The binder covered a mixed surface of the target: a helical stretch rich in charged side chains, neighboring strands with an exposed hydrophobic patch, and loops carrying further charges. The target was the Phage-Barnase-EndoU-ColicinE5/D-RelE like nuclease 2 domain-containing protein from Saganbacteria, possibly just one domain of it.

Target sequence: MVKHYKTVFGEKIYLTDDNWRHVVERHPEVETYLSKIEEVLKLPDFVKLSRRDSSVHLYYKFYHEVYKGKYILVVVNNSKKYISTIFITDKIKLGETIWIKK

The starting design was a minibinder of 94 residues: GFNIPKSLLPPGAKAKLSIGDPEELPNGNYEVTVHAYVVVDGEVVYYEKEIYEGESLDEILEMVQEDADIPSNFRKVLVYEPDIEQYLLFIEPQ

Backbone model:
């Protein structure tokens, strides 16, 4: 099964079952937050470019209820239009900010 | 260090340490925040964080691995995930 999301930029992004299994395998603590992916992509706090690969977009949104306050980071391969991973973090990667909430 | 005893690792449990970015301190050392999660049936049943200080990321990675106390029938597997530029330490059955 494939889930579809629309980003704040209007891009259509996919999450496949294989990618979701990979995310949960590496980040089992993310599994309970599948329902938040839509909000992170559509209403992020900010979006950064990856310093390693400018085709990779990093969508951050802060949640007070996530482990006493953490960002959910959704990593998007913007050239191939899929979610490559999801991570929970209290640190923001360095990189160019390409969108920020007003 | 983290102590993850057998009682936190029932069958199907998944345990992981997320090893954060090194941040340089004024003294020239680095500081790394490490988050430990244990997940059972999709729910996090254990969460803790610790801060490590060392002269390099490599030294801190060794400290985290040496300091993590796990049951004898489990192993530690260090993995680097490039997309998030993070080291992850998995604790899994042998």
């Amino acid at each position: 099964m494939v889930k579809h999301y629309k980003t704040v930029f209007g891009e259509k992004i996919y999450l496949t079952d294989d990618n979701w299994r990979h995310v949960v395998e590496r980040h089992p603590e993310v599994e309970t937050y599948l329902s938040k992916i839509e909000e992170v992509l559509k209403l992020p706090d900010f979006v950064k470019l990856s310093r390693r690969d400018s085709s990779v977009h990093l969508y951050y949104k802060f949640y007070h209820e996530v482990y006493k306050g953490k960002y959910i980071l959704v990593v998007v391969n913007n050239s191939k239009k899929y979610i490559s991973t999801i991570f929970i973090t209290d640190k923001i990667k360095l990189g160019e900010t390409i969108w920020i909430k007003k | 260090g983290f102590n993850i005893p057998k009682s936190l690792l029932p069958p199907g449990a998944k345990a992981k340490l997320s090893i954060g970015d090194p941040e340089e301190l004024p003294n020239g050392n680095y500081e790394v925040t490490v988050h430990a999660y244990v997940v059972v049936d999709g729910e996090v049943v254990y969460y803790e964080k610790e801060i490590y200080e060392g002269e390099s990321l490599d030294e801190i990675l060794e400290m985290v691995q040496e300091d993590a106390d796990i049951p004898s029938n489990f192993r530690k597997v260090l993995v680097y995930e490039p997309d998030i530029e993070q080291y992850l330490l998995f604790i899994e059955p042998q």

All structures and outcomes here were computed, and none was measured in an experiment. Each variant was compared with the parent sequence, meaning the best design up to that point.

Where K16Y and E81D were made, the binder's predicted affinity slipped. In strand 1, binder Lys16 had formed a salt bridge with target Glu29 and hydrogen bonds to His27 and the Arg26 backbone. Tyrosine instead lay against target Pro28 and Glu29, hydrogen bonding to the latter without pairing its charge. In strand 5, binder Asp81 kept a bond to target His27, lost one to Thr85 and paired with Arg26. Either edit could have been responsible, and the parent sequence stayed.

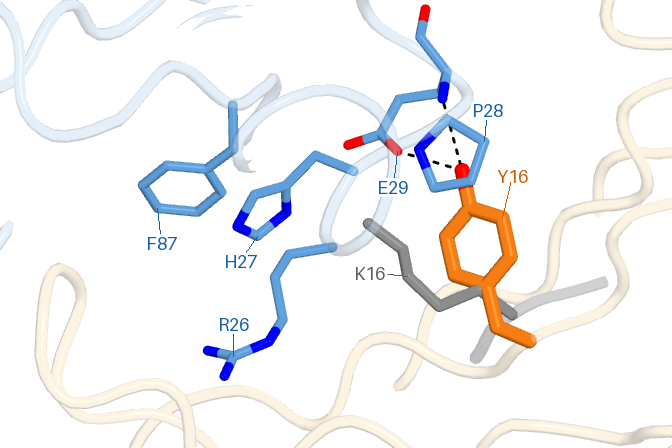
K16Y is shown with the old side chain in gray, the new one in orange, and target Arg26, His27, Pro28, Glu29 and Phe87 in blue. Here and below, any dashes link polar atoms that lie close in one sampled model; some don't hold up in repeat predictions, and the text doesn't count them.

Introducing K14R and A68V raised predicted binding to the target. Binder Lys14, in strand 1, had only rested against target Pro28. Arginine kept that contact and also reached target Glu25, hydrogen bonding to its backbone. Binder loop residue 68 made no lasting contact in either form, so the guanidinium group's reach was the likelier, though unproven, explanation. Both edits were carried forward.

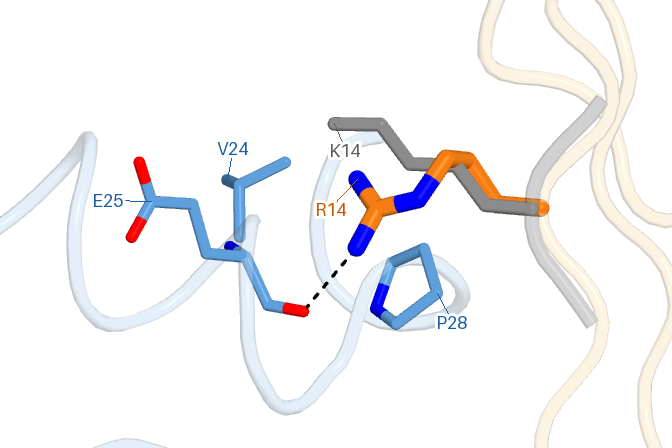
K14R is shown beside target Val24, Glu25 and Pro28.

R14H and E81A made the design, relative to the parent sequence, a much looser binder in the prediction. The shorter His14 of the binder still touched target Pro28 but no longer reached Glu25. Binder Glu81 only grazed target Arg26, His27 and Thr85 in this parent, and alanine gave up even that. Losing the backbone bond and losing an acid near a basic patch may both have mattered. Neither edit was kept.

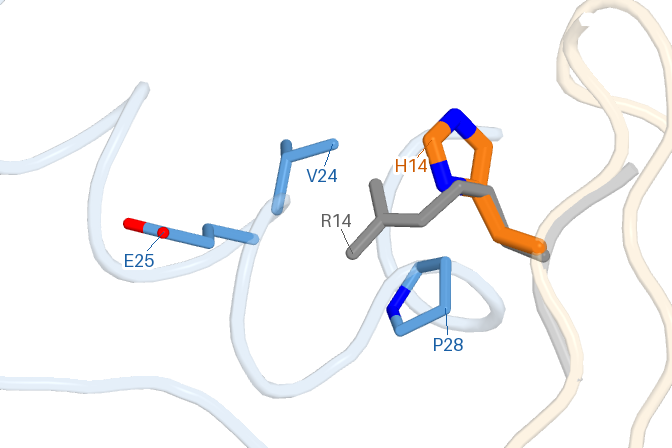
R14H is shown beside target Val24, Glu25 and Pro28.

K49P and I84V were expected to weaken the complex with the target. Binder Lys49 had formed a salt bridge with target Asp90. Proline removed it and, lacking a backbone amide hydrogen, probably suited strand 4 poorly. Valine at binder loop position 84 preserved isoleucine's contact with target Phe87 and its backbone bond to Lys93, which pointed toward proline as the costlier edit. Binder Arg14 also lost its hold on target Glu25, and the variant was dropped.

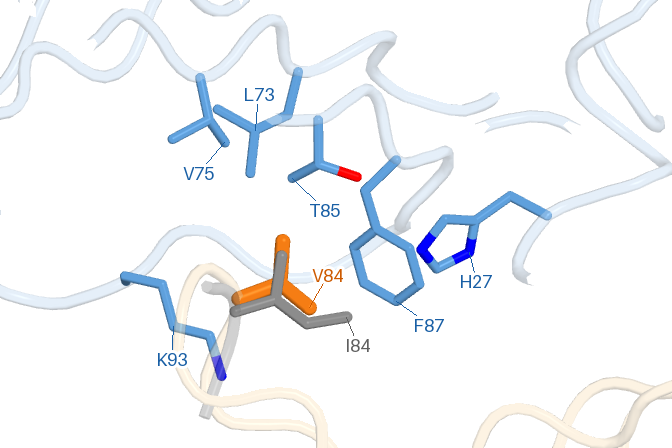
I84V is shown among target His27, Leu73, Val75, Thr85, Phe87 and Lys93.

When V39T and E81T were modeled, the complex was strongly destabilized. Binder Val39, in strand 3, had sat against target Pro28 and Glu29, whereas the more polar threonine met only Pro28. Binder Thr81 merely brushed target Arg26. Reduced nonpolar contact could have contributed, as could the removal, once again, of the negative charge at binder position 81. The parent sequence was retained.

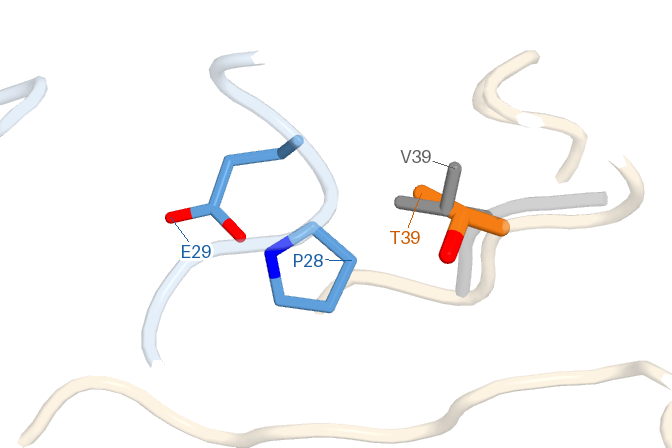
V39T is shown next to target Pro28 and Glu29.

For P10G and D41N, the computed effect on binding was roughly null. Both positions lay in binder loops and had no persistent contact with the target before or after, which plausibly explained the tolerance. Binder Arg14 lost some packing against target Glu25 at no evident cost. The edits were not adopted.

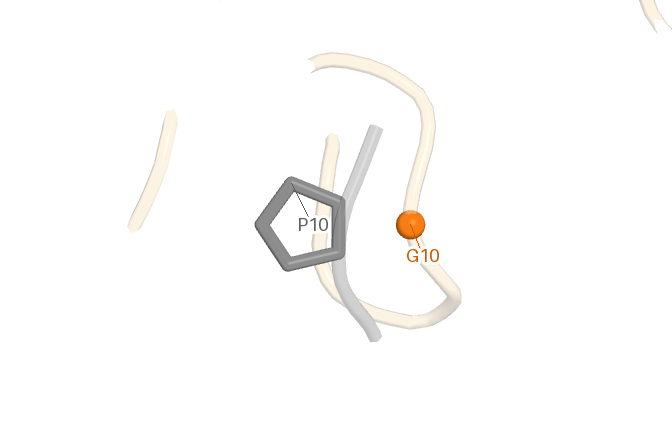
P10G is shown with no target residue near enough to be drawn.

Where E23P and L88V were made, predicted affinity fell sharply. Binder Glu23, in strand 2, had paired with target Lys91, while binder Leu88, in strand 6, had leaned on target Arg26 and His27. The variant could not be placed reliably on the target, so its contacts were unknown. A lost charge pair, a strand distorted by proline and valine's shorter reach were all possible causes. Both edits were discarded.

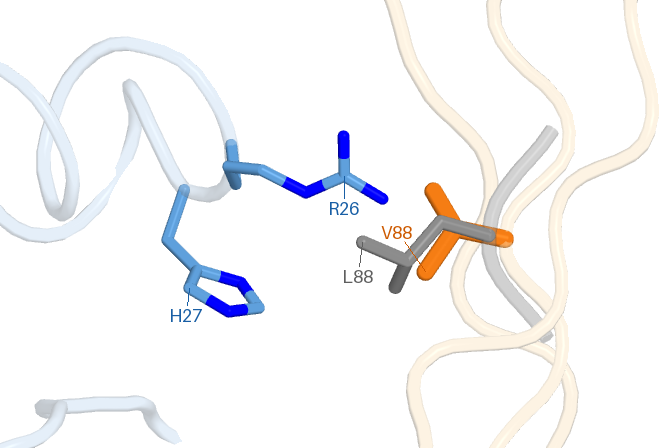
L88V is shown with target Arg26 and His27.

Introducing S18N and E81D greatly raised predicted binding. In strand 1, binder Asn18 kept serine's contact with target Phe87 and added a hydrogen bond to Glu29 through its amide. Binder Asp81 replaced glutamate's glancing contacts with a hydrogen bond to target His27, and binder Lys16 regained its bond to the target's Arg26 backbone. Neither edit could be credited alone, although the result suggested that K16Y had been the liability when E81D first appeared. Both entered the parent sequence.

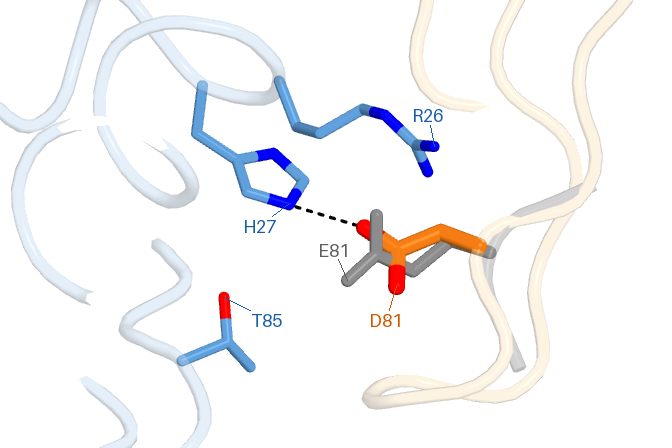
E81D is shown with target Arg26, His27 and Thr85.

Y37I and E85Y left the modeled binder about as tight as the parent sequence. In strand 3, binder Ile37 kept tyrosine's contact with target Glu29 but lost Tyr67. In strand 6, binder Tyr85 stayed against target Arg52, trading glutamate's salt bridge for packing and a hydrogen bond with Asp53. Elsewhere, binder Asn18 lost its contacts and binder Tyr47 found new ones at target Ile88 and Asp90. Gains and losses may have canceled, and the parent sequence stood.

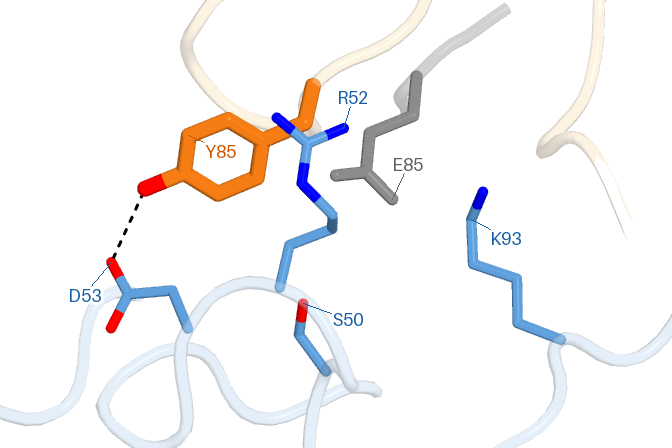
E85Y is shown near target Ser50, Arg52, Asp53 and Lys93.

N18Q and M63I were expected to weaken the complex. Longer by one methylene, binder Gln18 bonded to the backbone of target Ile88 and abandoned asparagine's contacts with Glu29 and Phe87. Binder Gln86 also let go of target Phe87 and Lys93. Residue 63, in the binder's first helix, did not engage the target in either form, suggesting that side-chain length at position 18 was the problem. Neither edit was retained.

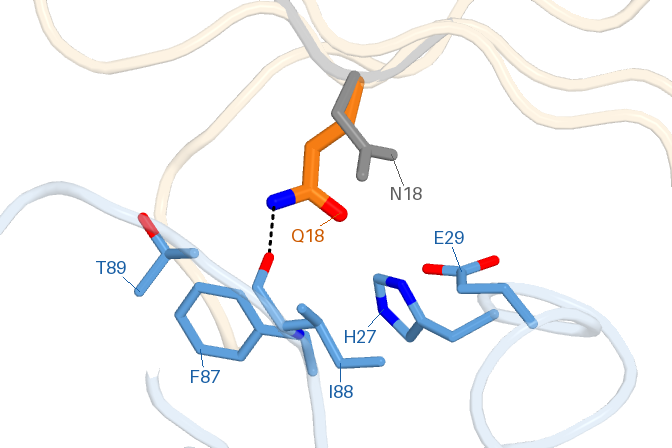
N18Q is shown among target His27, Glu29, Phe87, Ile88 and Thr89.

When R14H and Y37R were modeled, the complex was severely destabilized. Binder His14 again touched target Pro28 without bonding to the Glu25 backbone. Binder Arg37 lay against target Glu29 but formed no salt bridge, and the aromatic contact with target Tyr67 disappeared. Hydrogen bonds from binder Asn18, His35 and Tyr47 were lost too, so the disturbance seemed to spread across the strands. The variant was set aside.

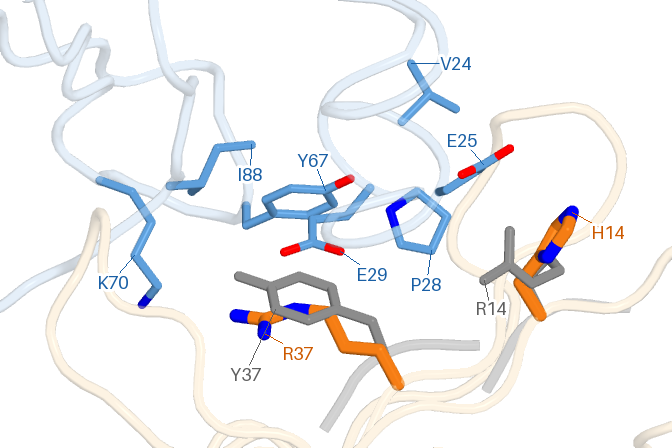
Y37R and R14H are shown with target Glu25, Pro28, Glu29, Tyr67 and Lys70.

For V79D and Q86L, the predicted effect on binding was essentially neutral. In strand 5, binder Asp79 turned valine's faint contact with target Arg26 into a salt bridge, although binder Lys16 and Leu88 lost their own contacts with that arginine. In strand 6, binder Leu86 stayed against target Phe87 but could not make glutamine's hydrogen bond to Lys93. The new charge pair may have offset these losses. The parent sequence was unchanged.

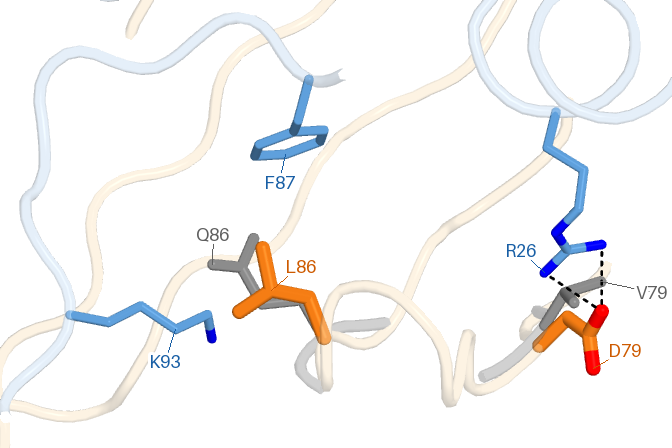
Q86L and V79D are shown with target Arg26, Phe87 and Lys93.

R14Y and Y37I gave a binder predicted to be looser than the parent sequence. Binder Tyr14 covered target Pro28 but lacked arginine's bond to the Glu25 backbone, and binder Ile37 again lost target Tyr67. Because Y37I had been tolerated alongside E85Y, the loss of arginine was the likelier cause, though E85Y could have masked a cost earlier. The edits were not kept.

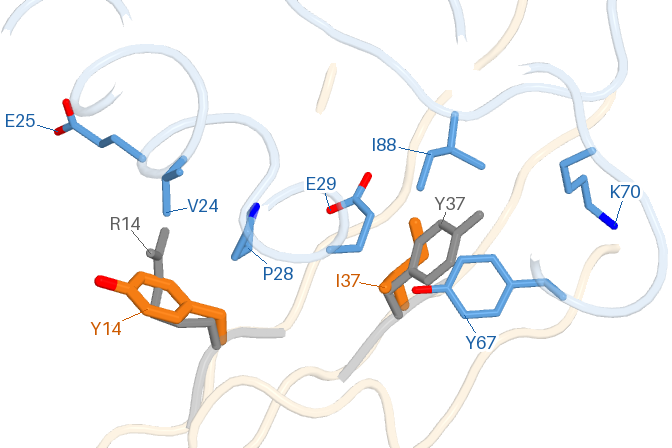
R14Y and Y37I are shown with target Glu25, Pro28, Glu29, Tyr67 and Lys70.

R14A and K16L were expected to weaken the complex greatly. Both new side chains touched only target Pro28. The bonds from these positions to target His27 and to the backbone of Glu25 and Arg26 were gone, along with the salt bridge to Glu29. Nonpolar contact apparently could not replace long, positively charged donors along this helical stretch, and the variant was rejected.

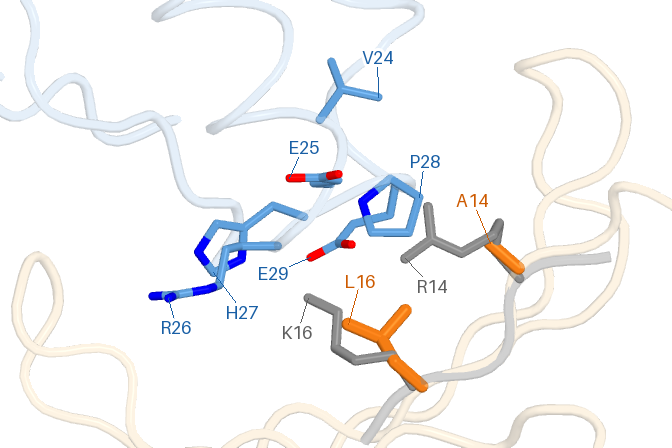
K16L and R14A are shown along target Val24 through Glu29.

When P82S and D83N were modeled, the complex was largely unaffected. Binder Ser82 lost proline's marginal contact with target Arg26. Binder Asn83 gave up aspartate's hydrogen bond to target His22, but stayed against Thr85 and also touched Ser84. This binder loop appeared to accept small polar residues, though neither edit was carried forward.

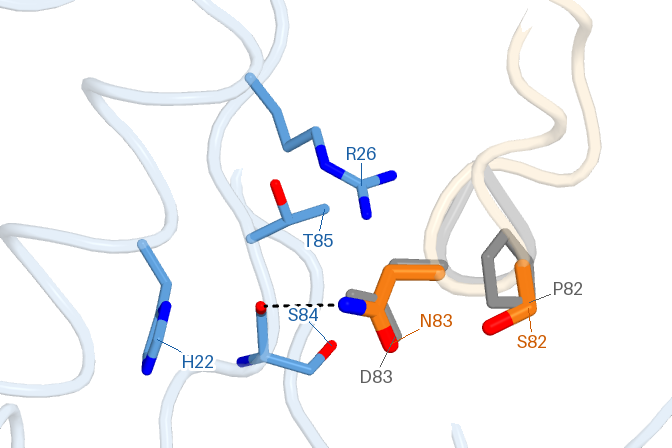
D83N and P82S are shown near target His22, Arg26, Ser84 and Thr85.

For Y47F and Q86D, the computed effect on binding was unfavorable. Without the hydroxyl, binder Phe47 in strand 4 lost the hydrogen bond to target Lys70, while still lying against it and also touching Asp90. Binder Asp86 formed a salt bridge with target Lys93 in place of glutamine's hydrogen bond, but no longer met Phe87. The added charge pair seemingly did not repay these losses, and the edits were dropped.

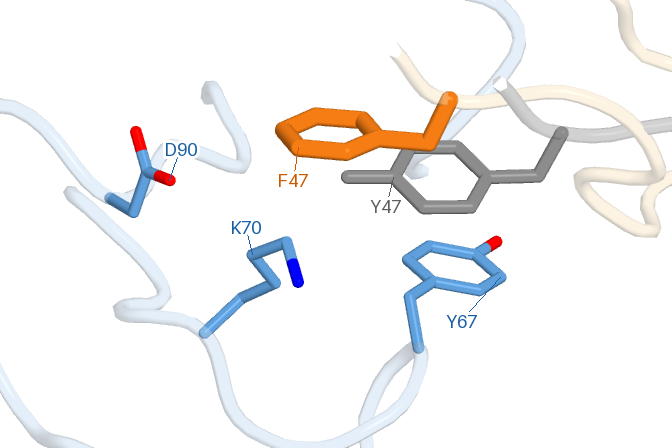
Y47F is shown with target Tyr67, Lys70 and Asp90.

The best design overall carried K14R, S18N, A68V and E81D. It was predicted to bind far better than the starting design, and its interface was modeled with confidence.

Final sequence: GFNIPKSLLPPGARAKLNIGDPEELPNGNYEVTVHAYVVVDGEVVYYEKEIYEGESLDEILEMVQEDVDIPSNFRKVLVYDPDIEQYLLFIEPQ

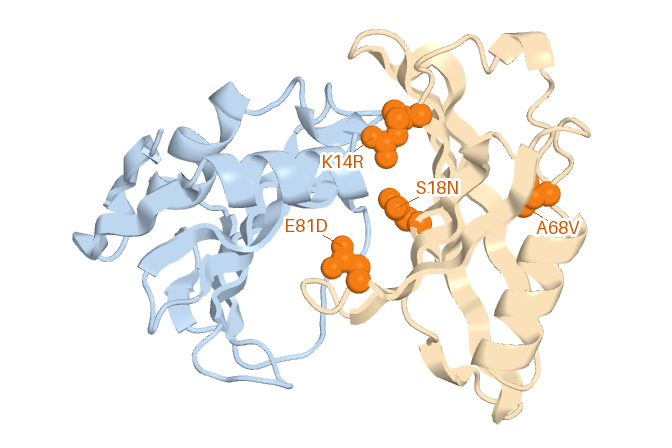
The whole final complex is shown with the target in pale blue, the binder in pale orange, and side chains that differ from the start as orange spheres.

Because edits came in pairs, the preferences of single positions remained inferences. Against the target's helical stretch from Glu25 to Glu29, the predictions favored hydrogen-bond donors of suitable length on the binder: arginine at 14, lysine at 16 and asparagine at 18. They also favored an acid at binder position 81, with aspartate facing target His27 in the best design. Around these, binder Tyr37, Val39 and Val44 covered the patch formed by target Pro28, Glu29 and Tyr67, binder Ile84 and Gln86 met target Phe87, and binder Leu88 and Phe90 lay against target Arg26. Binder Tyr47 offered a hydroxyl to target Lys70, while binder Asp21, Glu23, Lys49 and Glu85 complemented the charges of target Lys93, Lys91, Asp90 and Arg52, respectively.

The predictions disfavored variants with aromatic or nonpolar residues at binder positions 14 and 16, glutamine at 18, a neutral residue at 81, or proline in a contacting strand, as well as the pairing of Phe47 with Asp86. The edits tried at binder loop positions 10, 41, 82 and 83 were tolerated without gain, and a new salt bridge brought no predicted benefit where existing contacts were lost alongside it.